The target is a nuclear transport factor 2 family protein from Rhodococcus.

Target sequence: MMAADIKTALNDLIGGSDPLEDVIARHFAPNYRQRTNGIWDDFAGFKEHISYLRDAVRRIDVTVLDEVTDHERYSSRHVVDIVKTDGSLVKQEVYLFGEQNVDGKFTRVEEVTMMLEGTESDRGLGNAR

Starting nanobody, numbered sequentially along the chain: QVQLVESVGGLVQPGDSLRLSCAASGPTFRIYLMAWFRQVPGKEREFVSHIRRDGKTRYADSVEGRFTISRDSAKRTVYLQMNTLAPEDTAAYYCAAQTSDDPFAWYFVELWSWGQGTLVTVSS

The predicted pose of the binder on its target:
């Protein structure tokens, strides 16, 4: 059961300081694709986006509310609490279904997100601190 | 609100080239990036390419080396040069623009401005 899990993956990706390519290779397969809120992106796009997020986030806290694994299928419901480098706050609830290969790495994730807090950032007020 | 108008697409043969354009109007100074997406009927919309305000580009793996995104000097028109077209490139192509540099906003399709789409058909 050393398959990747979303909490460890996000903490390493966003909250850690290891080289990003090493962290990505630890949790994700080279053929990884991601669908977020109806839009697909491939592995290269995923890597670039994580790089942007890592630069924009000071602290991340991940709370897993539900998590199920059945063979190669993975699912989770989790909340991500973020403090951005400009001091603004983001809180998102995420519903996620994915697949993992025999090495336990994610090969596909499909997710929807719901913004629970971030209205200061969305209204341009998140930087007011 | 930024408005986007794509050029007419086309019907082409495998191996052909086609160039799409997308003209932006409205408060275009707010555009952080412009992008192309595509959608095969019955499938979900997927990323093709984008160009950011600073000129940096990105391509989906499926099109890299064959497609090139560029823009005019006024940064109001974006182009997609599509070379070595194959039947799997058949799709409705959509121009899109994002006015936020917040990467969290990137994932919300309703926060993007979208063109009406233009059909590119590569005969099989």
């Amino acid at each position: 059961m050393m398959a990747a899990d979303i909490k460890t993956a996000l903490n390493d990706l966003i909250g850690g300081s290891d080289p990003l390519e090493d962290v990505i290779a630890r949790h994700f397969a080279p053929n990884y694709r991601q669908r977020t809120n109806g839009i697909w992106d491939d592995f290269a796009g995923f890597k670039e986006h994580i790089s942007y997020l890592r630069d924009a986030v000071r602290r991340i806290d991940v709370t897993v509310l539900d998590e199920v694994t059945d063979h190669e299928r993975y699912s989770s419901r989790h909340v991500v609490d973020i403090v951005k480098t400009d001091g603004s706050l983001v809180k998102q609830e995420v519903y996620l279904f994915g697949e993992q290969n025999v090495d336990g790495k994610f090969t596909r994730v499909e997710e929807v997100t719901m913004m629970l807090e971030g209205t200061e950032s969305d209204r341009g007020l998140g930087n007011a601190r | 609100q930024v408005q986007l108008v794509e050029s007419v697409g086309g019907l082409v043969q495998p191996g052909d080239s086609l160039r799409l354009s997308c003209a932006a109007s409205g408060p275009t100074f707010r555009i952080y990036l412009m992008a192309w997406f595509r959608q095969v009927p019955g499938k979900e919309r997927e990323f093709v390419s984008h160009i950011r305000r600073d000129g940096k580009t990105r391509y989906a793996d499926s099109v890299e080396g064959r497609f090139t995104i560029s823009r005019d000097s006024a940064k109001r028109t974006v182009y997609l040069q599509m070379n070595t077209l194959a039947p799997e490139d058949t799709a409705a192509y959509y121009c899109a623009a994002q006015t936020s540099d917040d990467p969290f906003a990137w994932y919300f399709v309703e926060l993007w401005s979208w063109g009406q789409g233009t059909l590119v058909t590569v005969s099989s």

Every structure and outcome here is a computed prediction, and none has been measured in the laboratory.

## Variant 1: positions 103 and 107

Changing Pro103 to Arg and Tyr107 to Ile, both in the nanobody's CDR3, is predicted to impair binding severely. In the parent, Pro103 rests against the target's Tyr52 and Leu53, while Tyr107 lies against Thr36 and His49 and hydrogen-bonds to the histidine. The variant cannot be placed reliably. Losing either the rigid proline or the aromatic ring could be responsible.

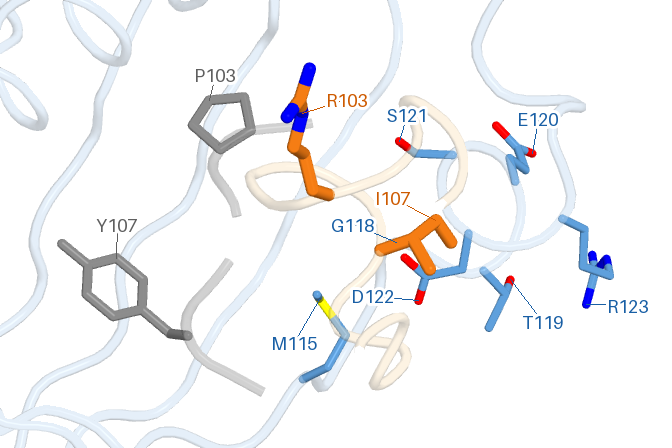
Pro103 to Arg and Tyr107 to Ile, overlaid on the parent's pose near Met115 and Gly118 to Arg123, with old side chains gray, new ones orange and target residues blue. Only one of the repeated predictions is pictured each time, with dashes for its possible hydrogen bonds; the discussion ignores those that don't recur across predictions.

## Variant 2: positions 104 and 107

With Phe104 to Trp and Tyr107 to Ser in CDR3, the design ranks lower. The parent's Phe104 sits among the target's Leu53, Val57, Ile82 and Lys84, a largely nonpolar site. Serine is too small to cover Thr36 and His49 as Tyr107 does, but the variant's pose is uncertain and neither substitution can be singled out.

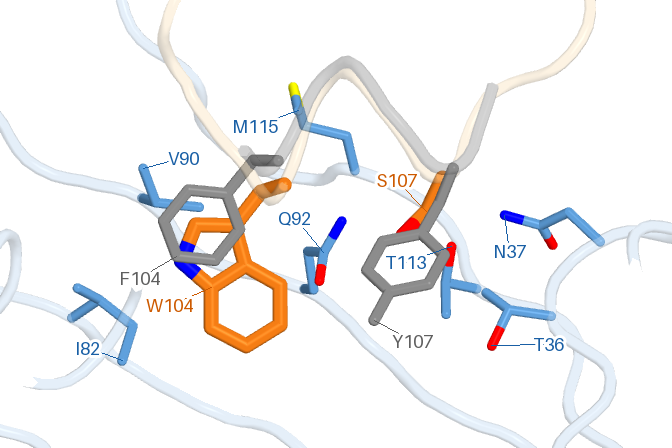
Phe104 to Trp and Tyr107 to Ser, with the target's Thr36, Ile82, Val90 and Gln92.

## Variant 3: positions 104 and 108

The modelled interface improves when Phe104 to Trp is paired with Phe108 to Tyr. Trp104 keeps the phenylalanine's partners, reaches the target's Val90 and hydrogen-bonds to Gln92. Tyr108, also in CDR3, retains the contact with Met115, adds packing against Thr113 and forms hydrogen bonds with Gln92 and Thr113. Its hydroxyl seems well suited to this partly polar strand surface. Meanwhile, the hydrogen bond to the target's His49 passes from Tyr107 to Trp106.

Both substitutions are carried forward, although this comparison cannot divide the credit. Since Trp104 is tolerated here, Ser107 becomes the likelier liability in variant 2.

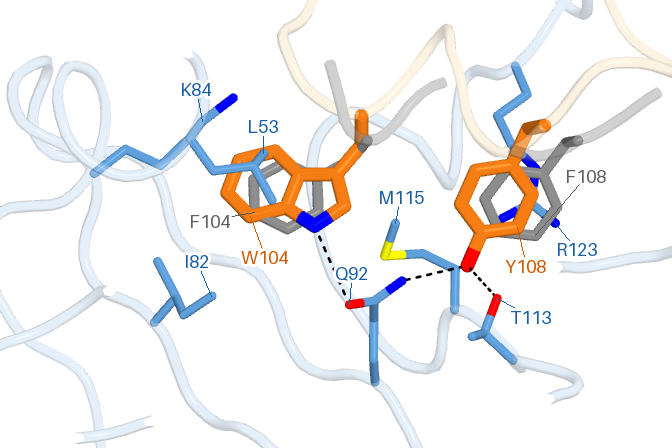
Phe104 to Trp and Phe108 to Tyr, with the target's Leu53, Ile82, Lys84, Gln92, Thr113 and Met115.

## Variant 4: position 100

Ser100 to Asp is predicted to destabilize the complex greatly. This CDR3 serine has no lasting contact with the target, and the variant finds no dependable pose, so contacts offer no explanation. A new charge might disturb the shape of the loop.

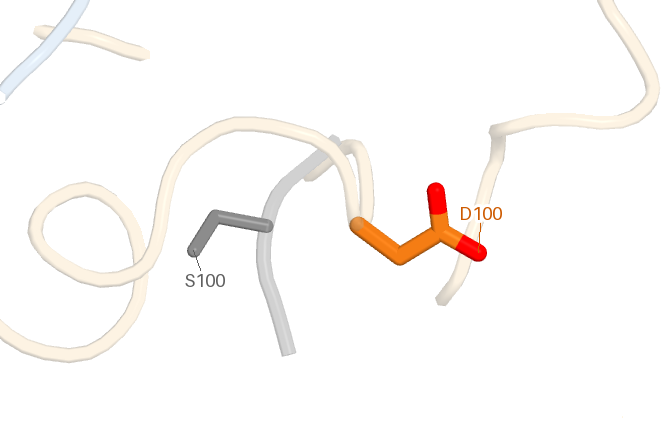
Ser100 to Asp, overlaid on the parent's pose, with no target residue near enough to draw.

## Variant 5: position 57

Thr57 to Ile, in CDR2, ranks higher and joins the parent. Neither side chain makes a persistent contact with the target, and the only change seen is that the binder's Trp106 loses its hydrogen bond to His49. The contacts leave the gain unexplained, and any effect is presumably indirect.

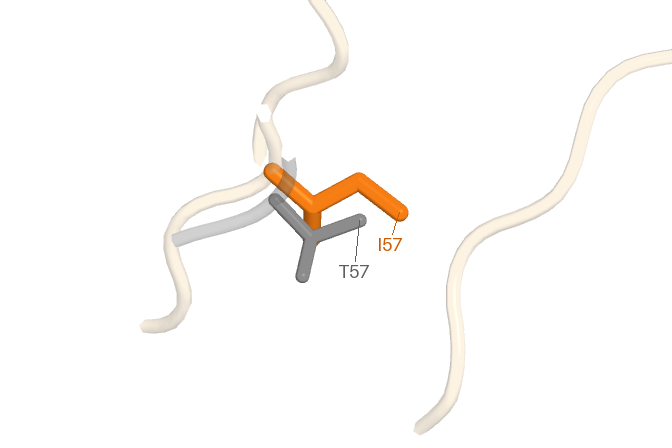
Thr57 to Ile, with no target residue within drawing distance.

## Variant 6: position 52

Replacing Arg52 with Ile in CDR2 is predicted to be harmful. The arginine both lies against the target's Tyr52 and hydrogen-bonds to it, whereas isoleucine preserves only the packing. The binder's Trp104 gains a contact with Gln92, apparently too little to compensate. This part of the target helix seems to favor a long side chain with a polar tip.

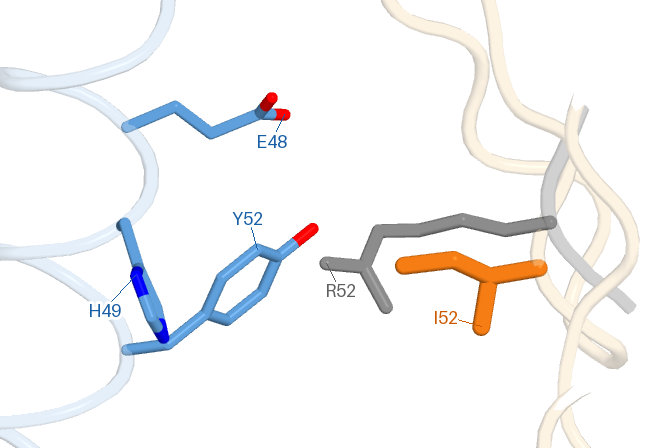
Arg52 to Ile, with the target's Glu48, His49 and Tyr52.

## Variant 7: position 109

The modelled interface deteriorates sharply with Val109 to Leu in CDR3. Both residues touch the target's Ile39, so the local contact does not account for the result. Elsewhere, framework Arg45 loses its packing on Ile39 and its main-chain hydrogen bond with the target's Trp40. Leucine may shift how the framework meets this strand, which would make a conservative substitution costly.

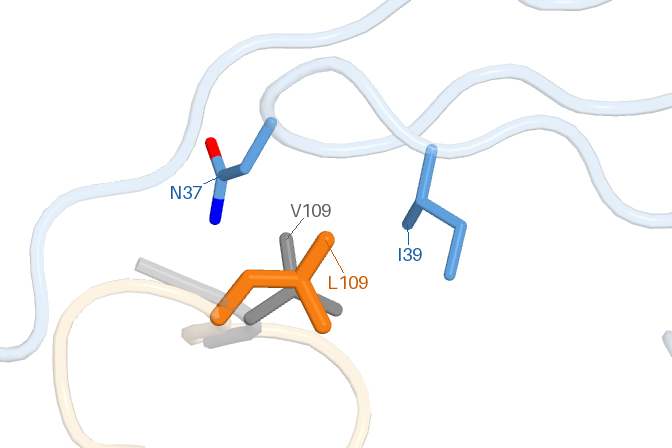
Val109 to Leu, with the target's Asn37 and Ile39.

## Variant 8: position 111

Leu111 to Arg ranks far below the parent. This CDR3 leucine covers the target's Gly124 and Leu125, but arginine keeps only Leu125 and forms no salt bridge. The binder's Tyr107 picks up a contact with Thr113 without rescuing the design. A charged group is probably a poor match for this small nonpolar patch.

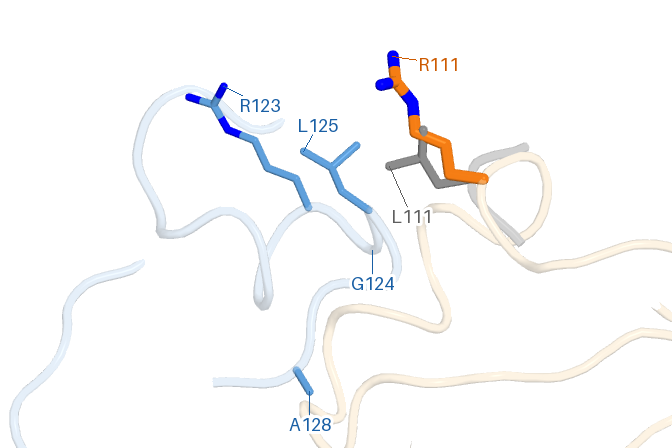
Leu111 to Arg, with the target's Arg123, Gly124, Leu125 and Ala128.

## Variant 9: position 109

Val109 to Tyr is predicted to improve binding, and it is carried forward. Tyrosine packs against the target's Ile39, as valine does, and the differences appear elsewhere in CDR3. Pro103 gains a backbone hydrogen bond to His49, while Trp104 gains one to Gln92 and reaches Ile14. The contacts of Trp104 with Met115 and of Tyr107 with Leu53 disappear.

The loop may be settling into a better register. Leucine and tyrosine are both larger than valine, so size alone cannot explain their opposite effects.

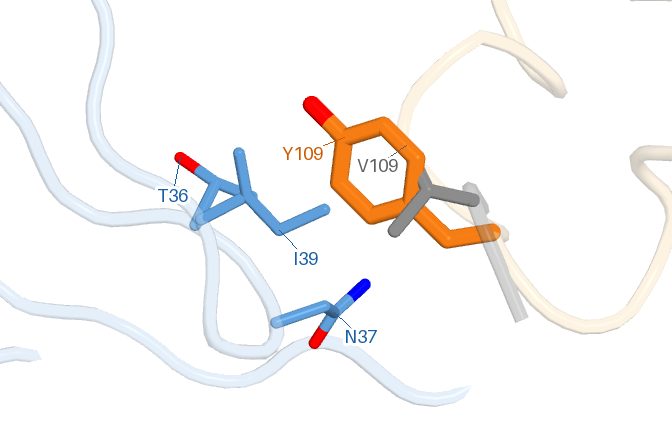
Val109 to Tyr, with the target's Thr36, Asn37 and Ile39.

## Variant 10: positions 52 and 58

Together, Arg52 to Tyr and Arg58 to Met are predicted to be very harmful. In the current parent, Arg52 forms a salt bridge with the target's Glu48 and rests on its Tyr52. Arg58 bridges to Asp41, Asp42 and Glu48 and lies over Gly45. The variant has no reliable pose, plausibly because CDR2 loses the charges that complement this acidic patch. The share of each substitution is unknown.

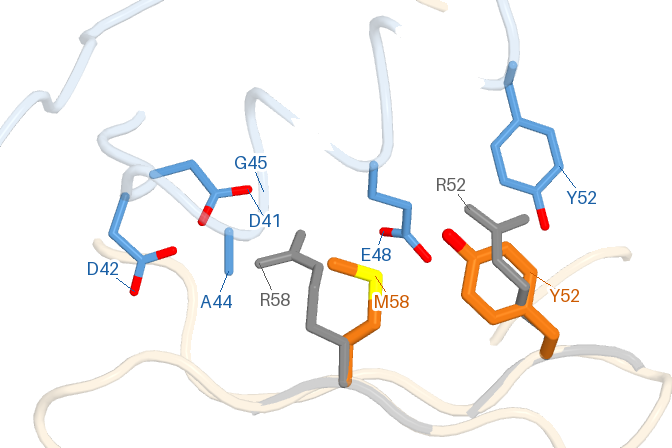
Arg52 to Tyr and Arg58 to Met, overlaid on the parent's pose beside the target's Asp41, Asp42, Glu48 and Tyr52.

## Variant 11: position 104

Returning Trp104 to Phe is predicted to be harmless, ranking about level with the parent, which keeps its tryptophan. Phenylalanine gives up the target's Ile14 but retains Leu53, Val57, Ile82, Lys84, Val90 and the backbone hydrogen bond to Gln92. Either ring appears adequate. This suggests that Tyr108 supplied much of the gain in variant 3, although the background has since changed.

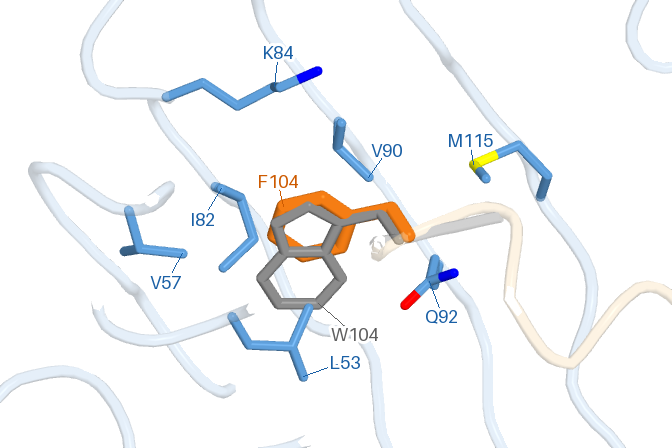
Trp104 to Phe, with the target's Leu53, Val57, Ile82, Lys84, Val90 and Gln92.

## Variant 12: position 108

Tyr108 to Thr is predicted to destabilize the complex substantially. The tyrosine lies along the target's Thr113, Met114 and Met115 and hydrogen-bonds to Gln92, Thr113 and the Met115 backbone. Threonine holds none of these contacts, and framework Arg45 also lets go of Ile39 and Trp40. A hydroxyl seems useful here only when the side chain is long enough to deliver it.

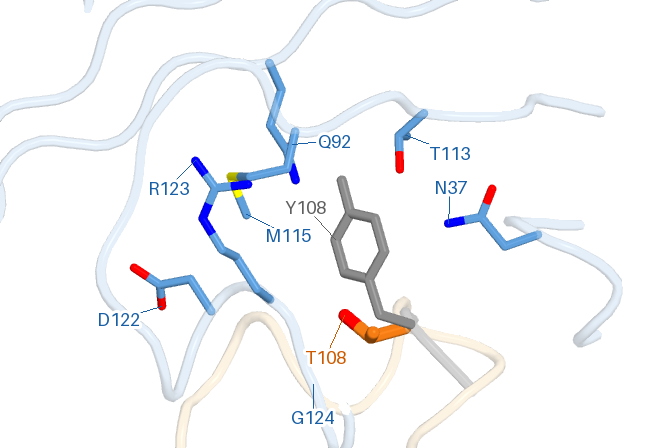
Tyr108 to Thr, with the target's Gln92, Thr113 and Met115.

## Variant 13: positions 56 and 111

Combining Lys56 to Tyr in CDR2 with Leu111 to Phe in CDR3 ranks much lower. In the parent, Lys56 only grazes the target's Tyr52, and Leu111 rests on Leu125. The variant's placement is too uncertain to show whether either new ring fits, so the loss cannot be assigned to one position.

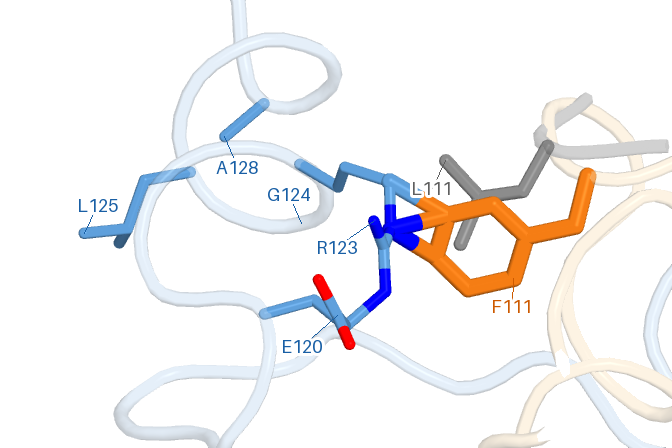
Leu111 to Phe, with the target's Arg123, Gly124, Leu125 and Ala128.

## Variant 14: positions 58 and 102

Arg58 to Leu with Asp102 to Gly is predicted to impair binding heavily. Leucine cannot reproduce the arginine's salt bridges to the target's Asp41, Asp42 and Glu48. Glycine removes the bridge from CDR3 to Lys84 and may loosen the loop. No trustworthy pose emerges, and either loss could suffice.

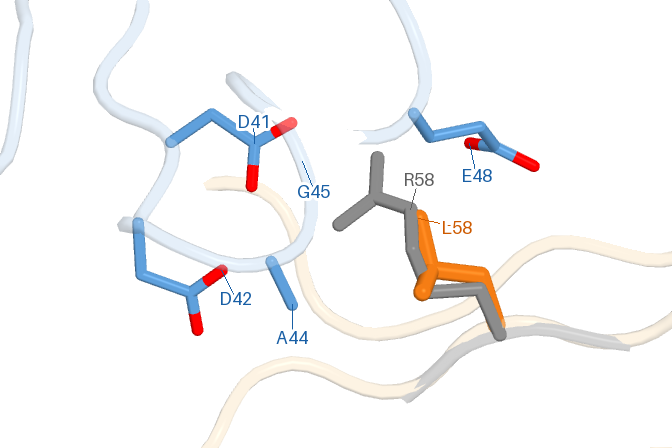
Arg58 to Leu, overlaid on the parent's pose near the target's Asp41, Asp42, Gly45 and Glu48.

## Variant 15: position 102

With Asp102 to Lys alone, the modelled interface deteriorates drastically. The parent's aspartate pairs with the target's Lys84 but also lies near the like-charged Asp122. Reversing the charge could relieve that repulsion, yet it would put a positive group beside Lys84. The variant has no well-defined pose, which suggests that the pairing with Lys84 matters more.

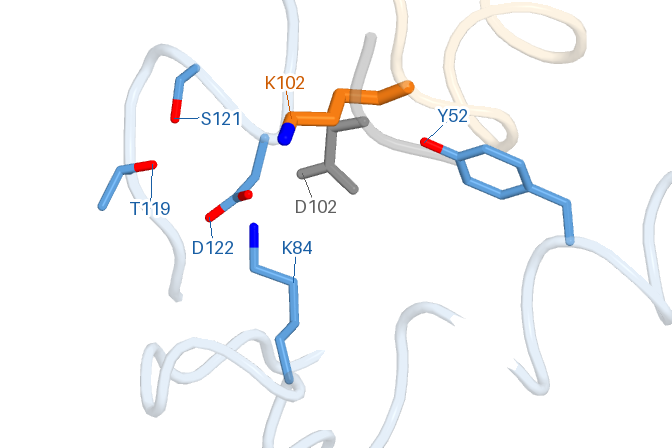
Asp102 to Lys, with the target's Tyr52, Lys84, Ser121 and Asp122.

## The resulting design

The best design is variant 9, which carries Thr57 to Ile, Phe104 to Trp, Phe108 to Tyr and Val109 to Tyr. It ranks far above the starting nanobody, and its interface is predicted with confidence.

Final sequence: QVQLVESVGGLVQPGDSLRLSCAASGPTFRIYLMAWFRQVPGKEREFVSHIRRDGKIRYADSVEGRFTISRDSAKRTVYLQMNTLAPEDTAAYYCAAQTSDDPWAWYYYELWSWGQGTLVTVSS

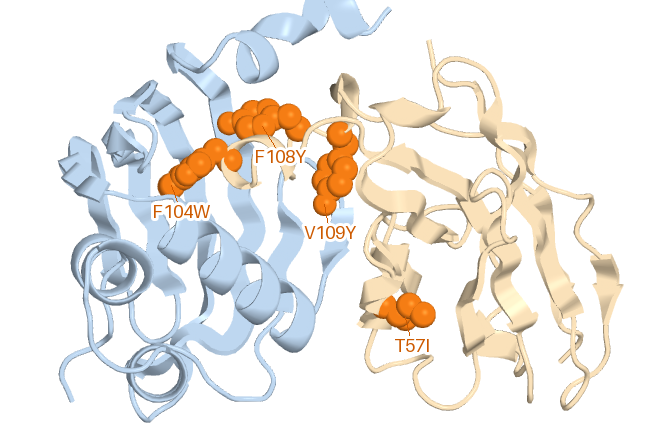
The final complex, with the target pale blue, the binder pale orange and the side chains that differ from the start as orange spheres.

## What the target wants

The predictions favor an aromatic CDR3. Binder position 104 accepts Phe or Trp in the nonpolar site around the target's Leu53, Val57, Ile82 and Val90. Position 108 favors Tyr, whose ring and hydroxyl serve Gln92, Thr113 and Met115. Position 109 prefers Tyr beside Ile39, and position 111 favors Leu against Leu125. Pro103 and Tyr107, both near His49, appear worth keeping, though they were changed only in paired substitutions.

Around this core, the predictions favor complementary charges: Asp102 opposite the target's Lys84, and Arg52 and probably Arg58 facing the acidic patch of Asp41, Asp42 and Glu48. The framework's hold on the target's Ile39 and Trp40 is also worth preserving, and Ile57 is favored despite making no steady contact.

The models disfavor stripping or reversing those charges, shortening the side chain at 108, and placing Leu at 109, Arg at 111 or Asp at 100.